Mutations at the interface of a nanobody and a bacterial DUF3037 protein

The starting design was a 122-residue nanobody modelled against a bacterial DUF3037 domain-containing protein, with its CDR2 lying along a helix near the target's C-terminus.

Target sequence: MHTYDYAIVRLVPRVERGEFINAGVIVSCKTAGYLRAKVAFDESRFAALAPKADPHDLRAALLSIPAICEGGEAAGPLRHLSSRERFDWLVAPRSSSLQVSPVHTGRCTDLSLALDKLFDRMVAVSA

Starting nanobody: QVQLVESGGGMVQPGGSLRLSCAASGFTFSSYIMSWVRRAPGKGPEWVSTILAITRKAYYADSVKGRFTISRDNAKNTLYLQMNSLKPEDTALYYCARESEAFGFPGDGSHWGQGTQVTVSS

Here is the predicted structure of the unmutated complex.
């Protein structure tokens, strides 16, 4: 049994309006040394919310999150931080177009299954 | 009202096969993660398998991997469990479960069916 923390990644094209779509999940379990994320940039939902915005830089920032979670060279300037320190950095409150929900806790027996369930519930869209 | 009705259980010899079905009603079936849970005589509930709602990825307990296959038919609001190479230790009451939105494990149990009995014996 694991107790884990998670946050939902949000795309916020106009920070002043506070309108967002869910675009990822980050899961951390300190005692298991677990840090993983799944992300998806839904082009049609983004375009519906922000039809005149250029998604290029935001998409790139979103796609960097799984690499930061994984660590090593792919984490760039964060590569020397522990997995929990990288989680704390990722979920820190920001006034930017890439934000996260409050951190929540859950319990599970399989952390990768928990990540996939959260992504399926909170982020995935039917094709 | 959420309703889950399991069927397809029965008596089978070791090495045999069964296909369980779960008819769902009273909710948007295609939006929910679904699971199979079993309860052997004198034991607590044991998670068997889960299938995700949107991505449709399937997961299995180690004890059933390679022998069981979970599937769903969203047009018919039906969950399935194909059980092959059955063993005496698979004998249990099998429940169809709709996963709680708030928790990531089937132990919540808030929406289970009445179960269907599977008995594997020679």

Residues are numbered sequentially along each chain, not by an antibody scheme. In CDR2, L52 rested on target D116, K117 and D120, while the backbone of A53, I54 and T55 hydrogen-bonded to D120. Binder K57 and E99 formed salt bridges with target D116 and K117, respectively. CDR1 met the same helix through I33, and CDR3 reached target R121 and the strand residue R107.

All structures and effects described here were computed, not measured by experiment. Each variant was compared with the baseline, meaning the best design up to that point.

With Y59W in CDR2, the predicted association with the target improved. The tyrosine had lain against target L113 and D116 and hydrogen-bonded to D116. Tryptophan kept those interactions and also reached S112, so its larger ring probably covered more of the helix while still offering a hydrogen-bond donor. Y59W entered the baseline.

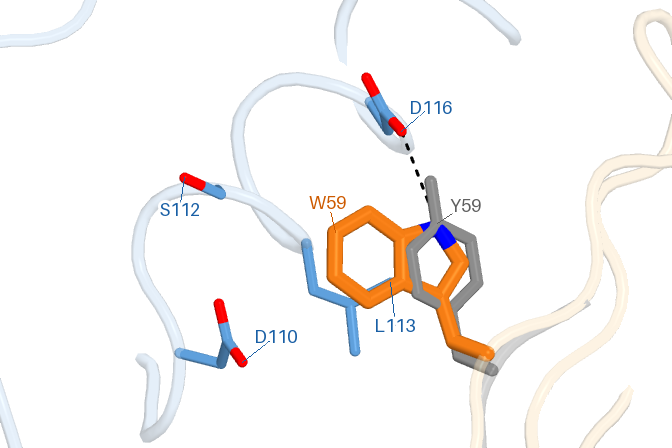
Y59W is shown with the old side chain in gray, the new one in orange, and target D110, S112, L113 and D116 in blue. Here and below, any dashes link polar atoms that lie close in one sampled model; the discussion ignores those that don't recur across predictions.

The A53R variant was a weaker predicted binder than the baseline. Alanine had engaged target D120 through its backbone alone. Arginine kept that bond and added a salt bridge to D120 and hydrogen bonds to the target backbone at D120 and R121, while binder F105 picked up target T109. These gains did not explain the loss, though confining a long, charged side chain may have cost more than it returned.

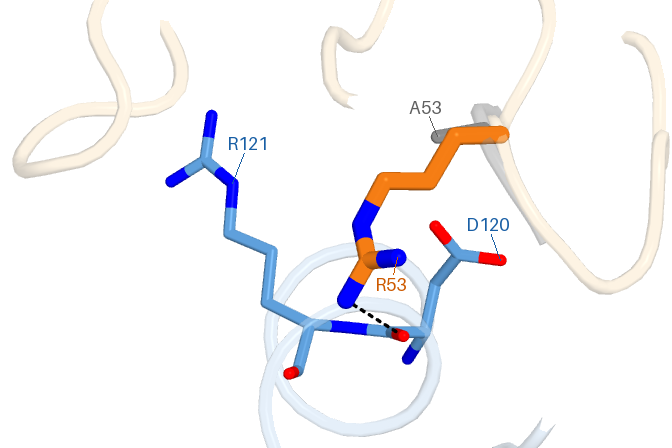
A53R is shown beside target D120 and R121.

With T55R and W59Y in CDR2, the modelled affinity fell sharply. T55 had held target D120 through both backbone and side chain, and the variant could not be placed reliably on the target. Because W59Y merely restored the starting tyrosine, T55R was the likely reason the pose was lost, perhaps because arginine could not replace the short hydroxyl-bearing side chain.

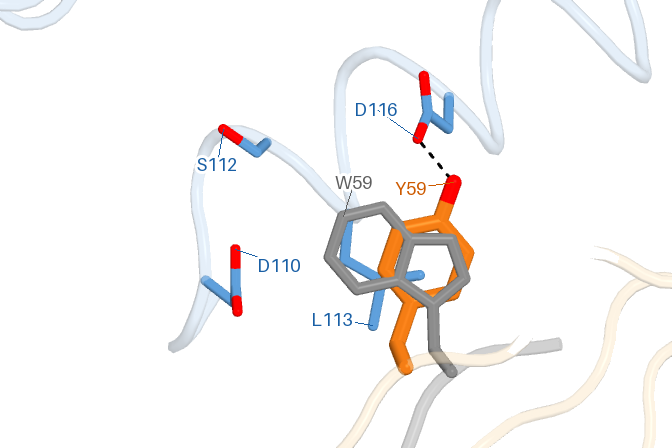
W59Y is shown with target D110, S112, L113 and D116.

With T50D and A53H, also in CDR2, the predicted association deteriorated greatly. No dependable pose emerged. T50 had only grazed target K117, and A53 had sat against D120. A new carboxylate near the helix's aspartates or a bulky ring at position 53 could each have been responsible.

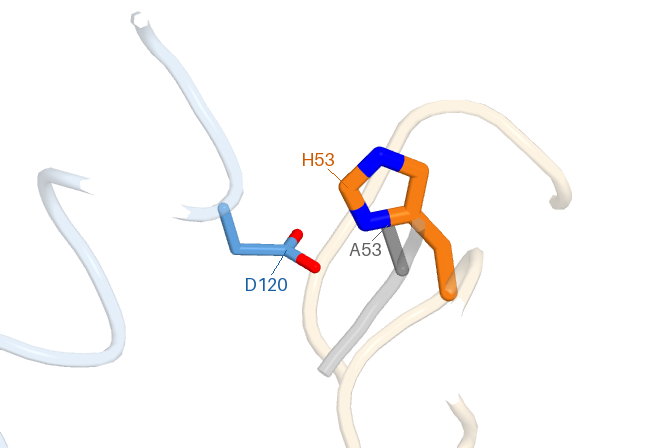
A53H is overlaid on the baseline pose beside target D120.

The variant carrying E99D and F105P in CDR3 was a stronger predicted binder than the baseline. The shorter aspartate preserved the salt bridge to target K117. Proline gave up the phenylalanine's packing against target M1, R107 and C108 and only brushed R107, while binder F103 settled onto target Y6. Proline may have stiffened the loop in a useful shape, but neither mutation was tested alone. Both were carried forward.

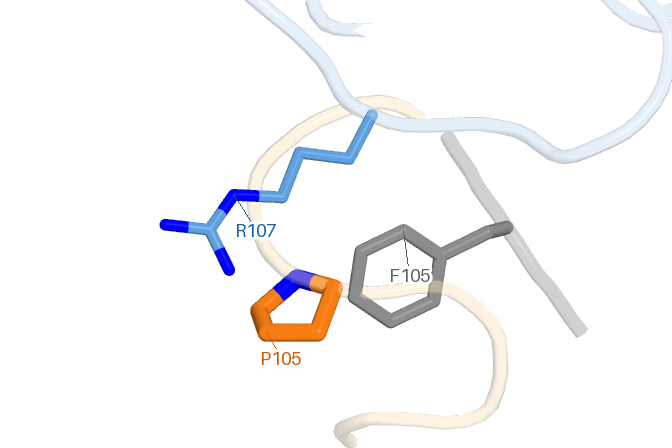
F105P is shown near target R107, with the old binder overlaid on the new pose.

With I54G in CDR2 and D99E in CDR3, the computed affinity dropped steeply. The variant had no trustworthy placement. I54 had covered target D120 and the loop residues A124 and V125, and glycine would remove that nonpolar surface while loosening the backbone. Glutamate at binder position 99 had paired with target K117 in earlier designs, which made I54G the likelier cause.

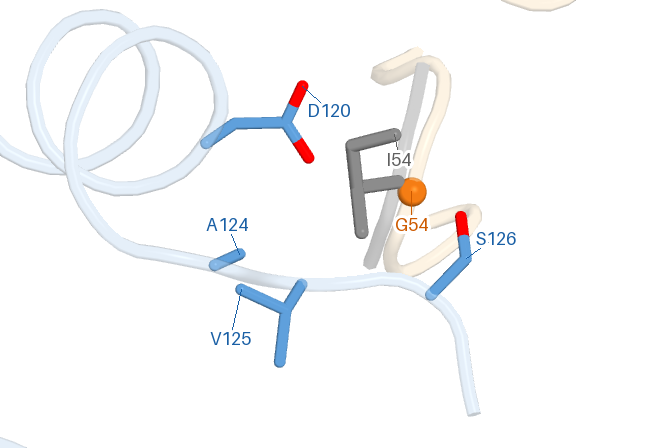
I54G is overlaid on the baseline pose with target D120, A124, V125 and S126.

With F103L in CDR3, the predicted association seemed to hold. Leucine kept the phenylalanine's contact with target Y6 and also met target G106, suggesting that an aromatic ring was unnecessary here. The baseline retained F103.

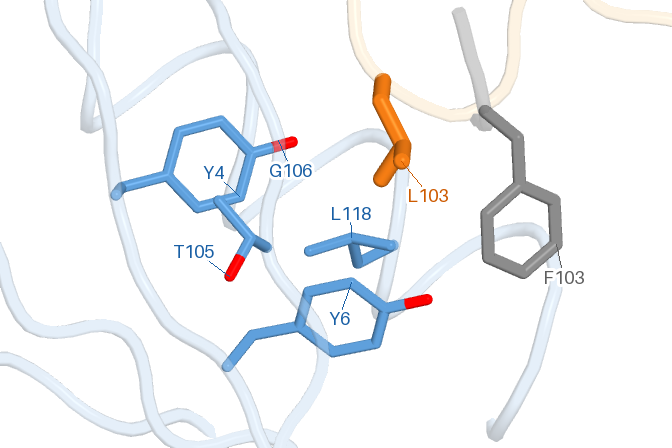
F103L is shown with target Y4, Y6, T105, G106 and L118, with the old binder overlaid on the new pose.

The variant combining I33Y in CDR1 with P106F in CDR3 was expected to bind more weakly than the baseline. I33 had leaned on target K117, and tyrosine added a hydrogen bond to that residue's backbone and contact with D120. Binder position 106 had no persistent contact in either form. Elsewhere, framework W47 lost target L113 and binder F103 lost target Y6, so the added bulk may have shifted the nanobody. Neither mutation was kept.

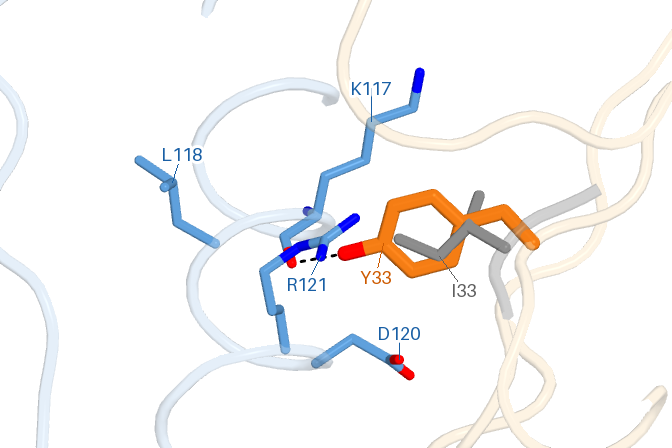
I33Y is shown with target K117, L118, D120 and R121.

With S31D in CDR1 and F103E in CDR3, the predicted affinity rose. Binder position 31 made no lasting contact before or after. E103 gave up the packing on target Y6 and only skimmed Y4 and R107, but binder E101 now lay against target R121 and formed a salt bridge with it. Extra negative charge may have suited a surface bearing R107, K117 and R121, although the two contributions could not be separated. Both mutations joined the baseline.

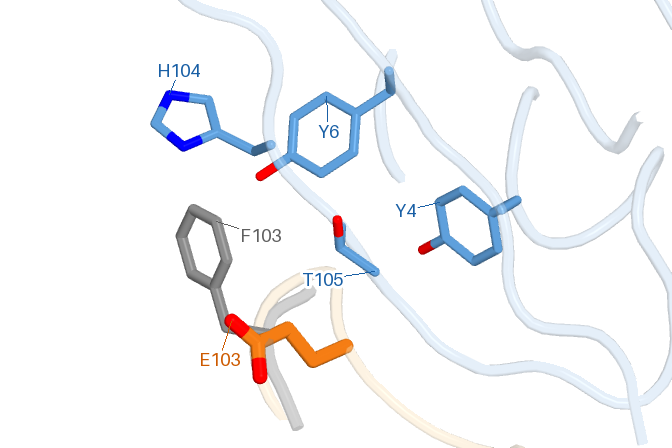
F103E is shown with target Y4, Y6, H104 and T105.

With L52E in CDR2 and E101W in CDR3, the modelled association deteriorated severely. No reliable pose was found. L52E put a negative charge where leucine had sat against target D116 and D120, inviting repulsion, and E101W replaced the partner of target R121 with a large neutral ring. Either could have contributed.

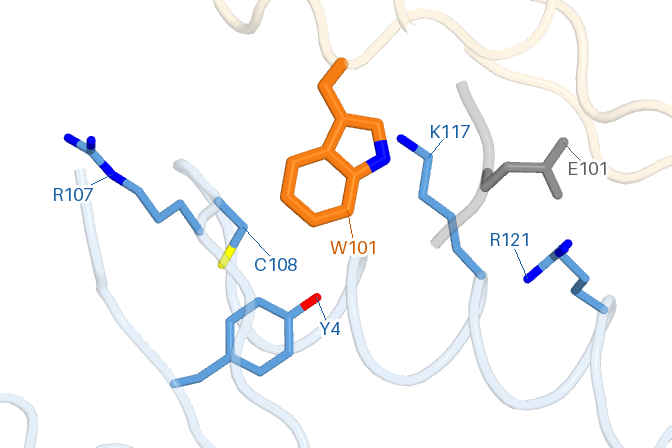
E101W is overlaid on the baseline pose with target Y4, R107, C108, K117 and R121.

The W59Y and E103F variant, which restored two starting residues, was a weaker predicted binder than the baseline. Tyrosine kept the hydrogen bond to target D116 but lost S112, while phenylalanine lay against target R107, which glutamate had scarcely reached. The result agreed with the earlier preference for W59 and left the role of position 103 unresolved.

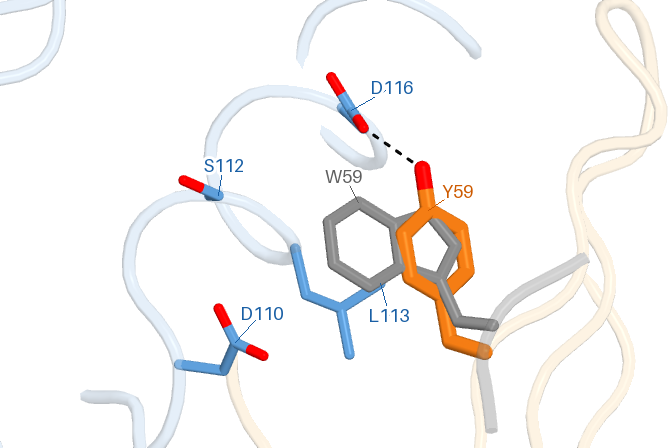
W59Y is shown beside target D110, S112, L113 and D116.

With L52F in CDR2, the computed affinity fell a long way. Phenylalanine retained the leucine's contacts with target D116, K117 and D120 and added L113, so the contacts alone did not account for the drop. A broad, rigid ring may have fitted this central site less well than a branched aliphatic chain.

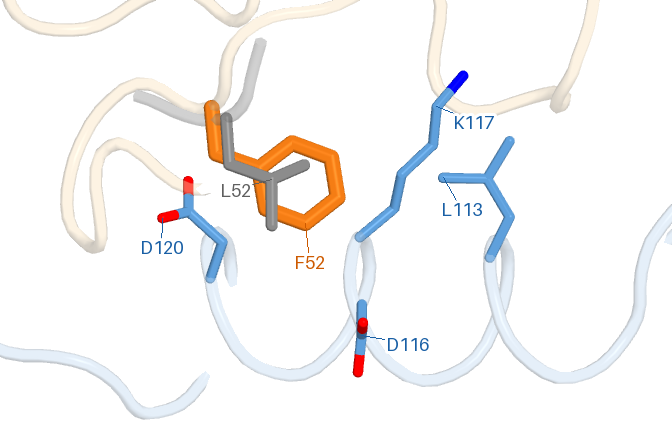
L52F is shown with target L113, D116, K117 and D120.

With L52P, the predicted association worsened greatly. The nanobody no longer had a well-defined position on the target. Proline would lack leucine's reach across the helix, and it may also have distorted the adjoining binder backbone that gripped target D120.

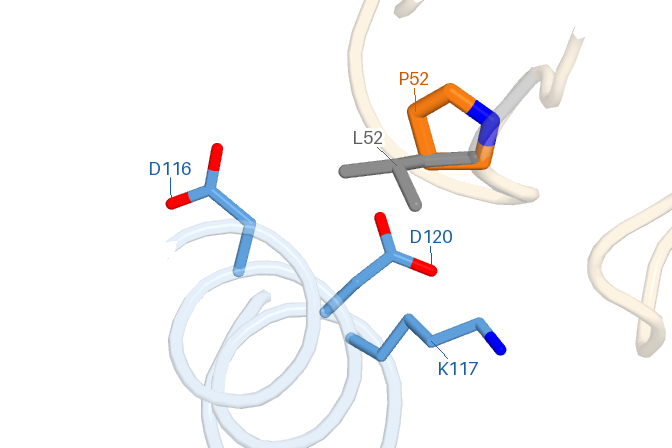
L52P is overlaid on the baseline pose with target D116, K117 and D120.

The E101Q variant in CDR3 was about equal to the baseline in predicted binding. Glutamine lost the salt bridge to target R121 and kept only a glancing contact. That ion pair therefore seemed to add little, as often happens when water competes for the charges. The baseline kept E101.

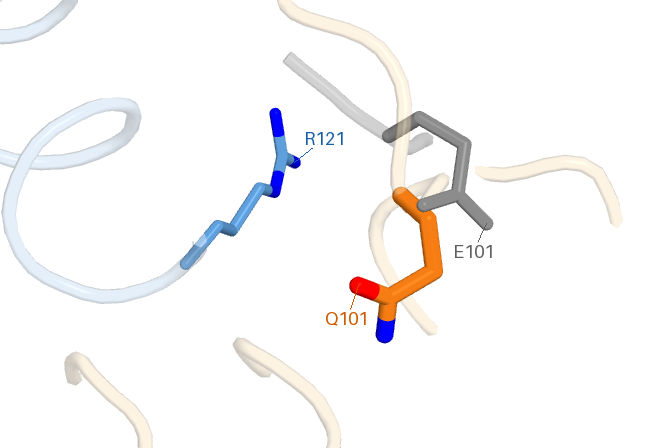
E101Q is shown beside target R121.

With L52A and I54G in CDR2, the expected affinity fell sharply. No credible pose remained. Together the mutations removed most of the nonpolar surface that had covered target D116, K117, D120, A124 and V125, which plausibly left the nearby hydrogen bonds poorly supported.

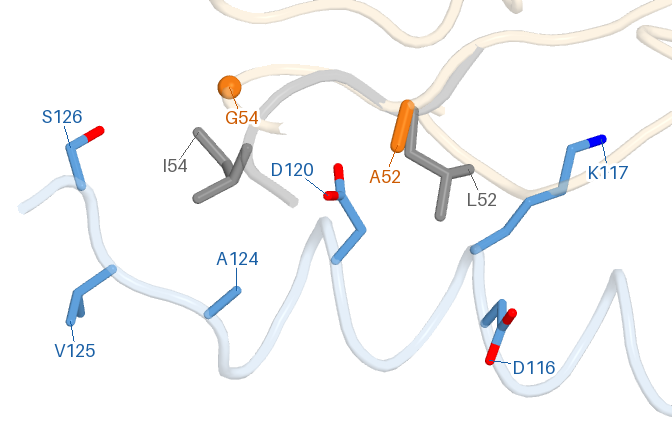
L52A and I54G are overlaid on the baseline pose with target D116, K117, D120, A124, V125 and S126.

With T55R in CDR2 and P105R in CDR3, the modelled association became far poorer. The variant could not be positioned with confidence. T55R again removed a side-chain hydrogen bond to target D120, and P105R put a positive charge where proline had brushed target R107. The outcome matched the earlier T55R variant, though P105R may have added to it.

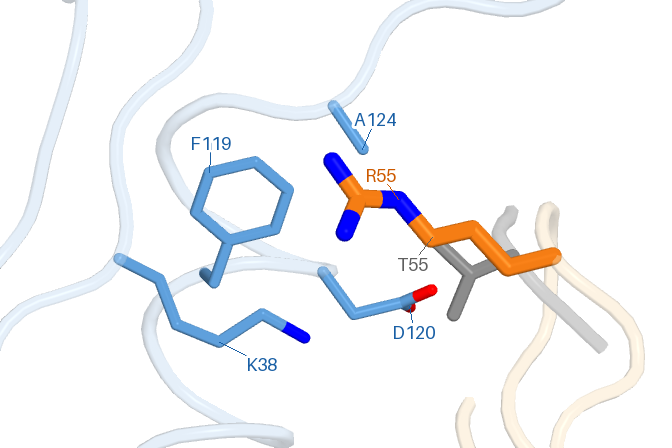
T55R is overlaid on the baseline pose with target K38, F119, D120 and A124.

The L52P and I54G variant was a much weaker predicted binder than the baseline. It lacked both CDR2 side chains that had packed around target D120, and its placement was uncertain. L52P alone had already had this effect, so the variant said little more about I54G.

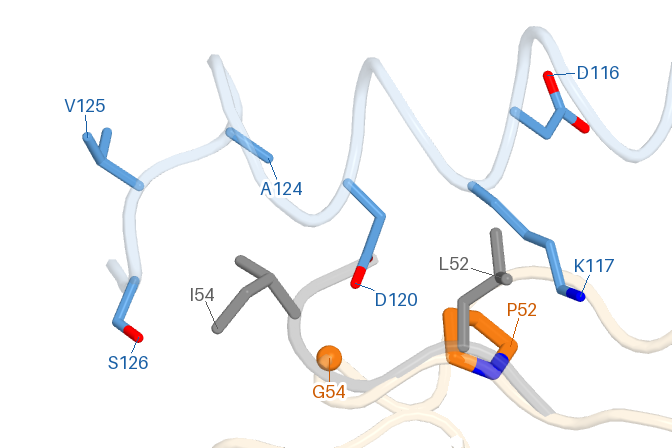
L52P and I54G are overlaid on the baseline pose with target D116, K117, D120, A124, V125 and S126.

The best design overall carried S31D, Y59W, E99D, F103E and F105P. It was predicted to bind far better than the start, and its interface was modelled with moderate confidence.

Final nanobody: QVQLVESGGGMVQPGGSLRLSCAASGFTFSDYIMSWVRRAPGKGPEWVSTILAITRKAWYADSVKGRFTISRDNAKNTLYLQMNSLKPEDTALYYCARDSEAEGPPGDGSHWGQGTQVTVSS

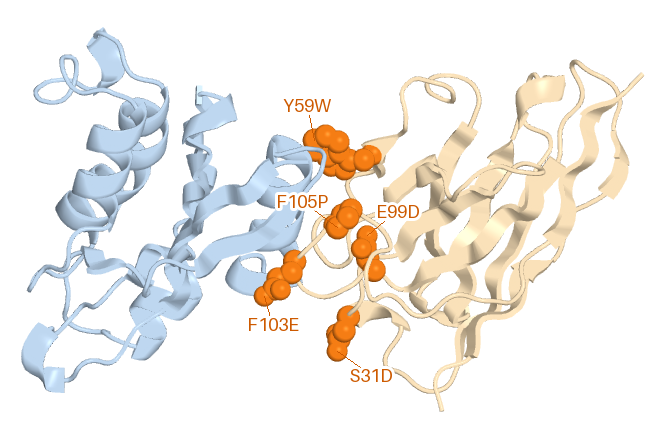
The whole final complex is shown with the target in pale blue, the binder in pale orange, and the side chains that differ from the start as orange spheres.

Against this target, the predictions favored a binder whose CDR2 fitted closely along the helix from S112 to R121. That meant leucine at binder position 52, a small residue at 53, a branched nonpolar side chain at 54 reaching target A124 and V125, and threonine at 55 hydrogen-bonding to target D120. Tryptophan was preferred to tyrosine at 59. Around this core, binder I33 and W47 supplied packing, K57 paired with target D116, and an acidic residue at 99 paired with target K117.

CDR3 was more tolerant, accepting glutamine at 101 and leucine at 103, and the predictions favored D99 with P105 and D31 with E103 as pairs. They disfavored every variant that replaced L52, enlarged A53, reduced I54 to glycine or put arginine at 55, as well as the aromatic pair at 33 and 106. Additional contacts alone were a poor guide, and the predictions favored preserving the close fit around target D120.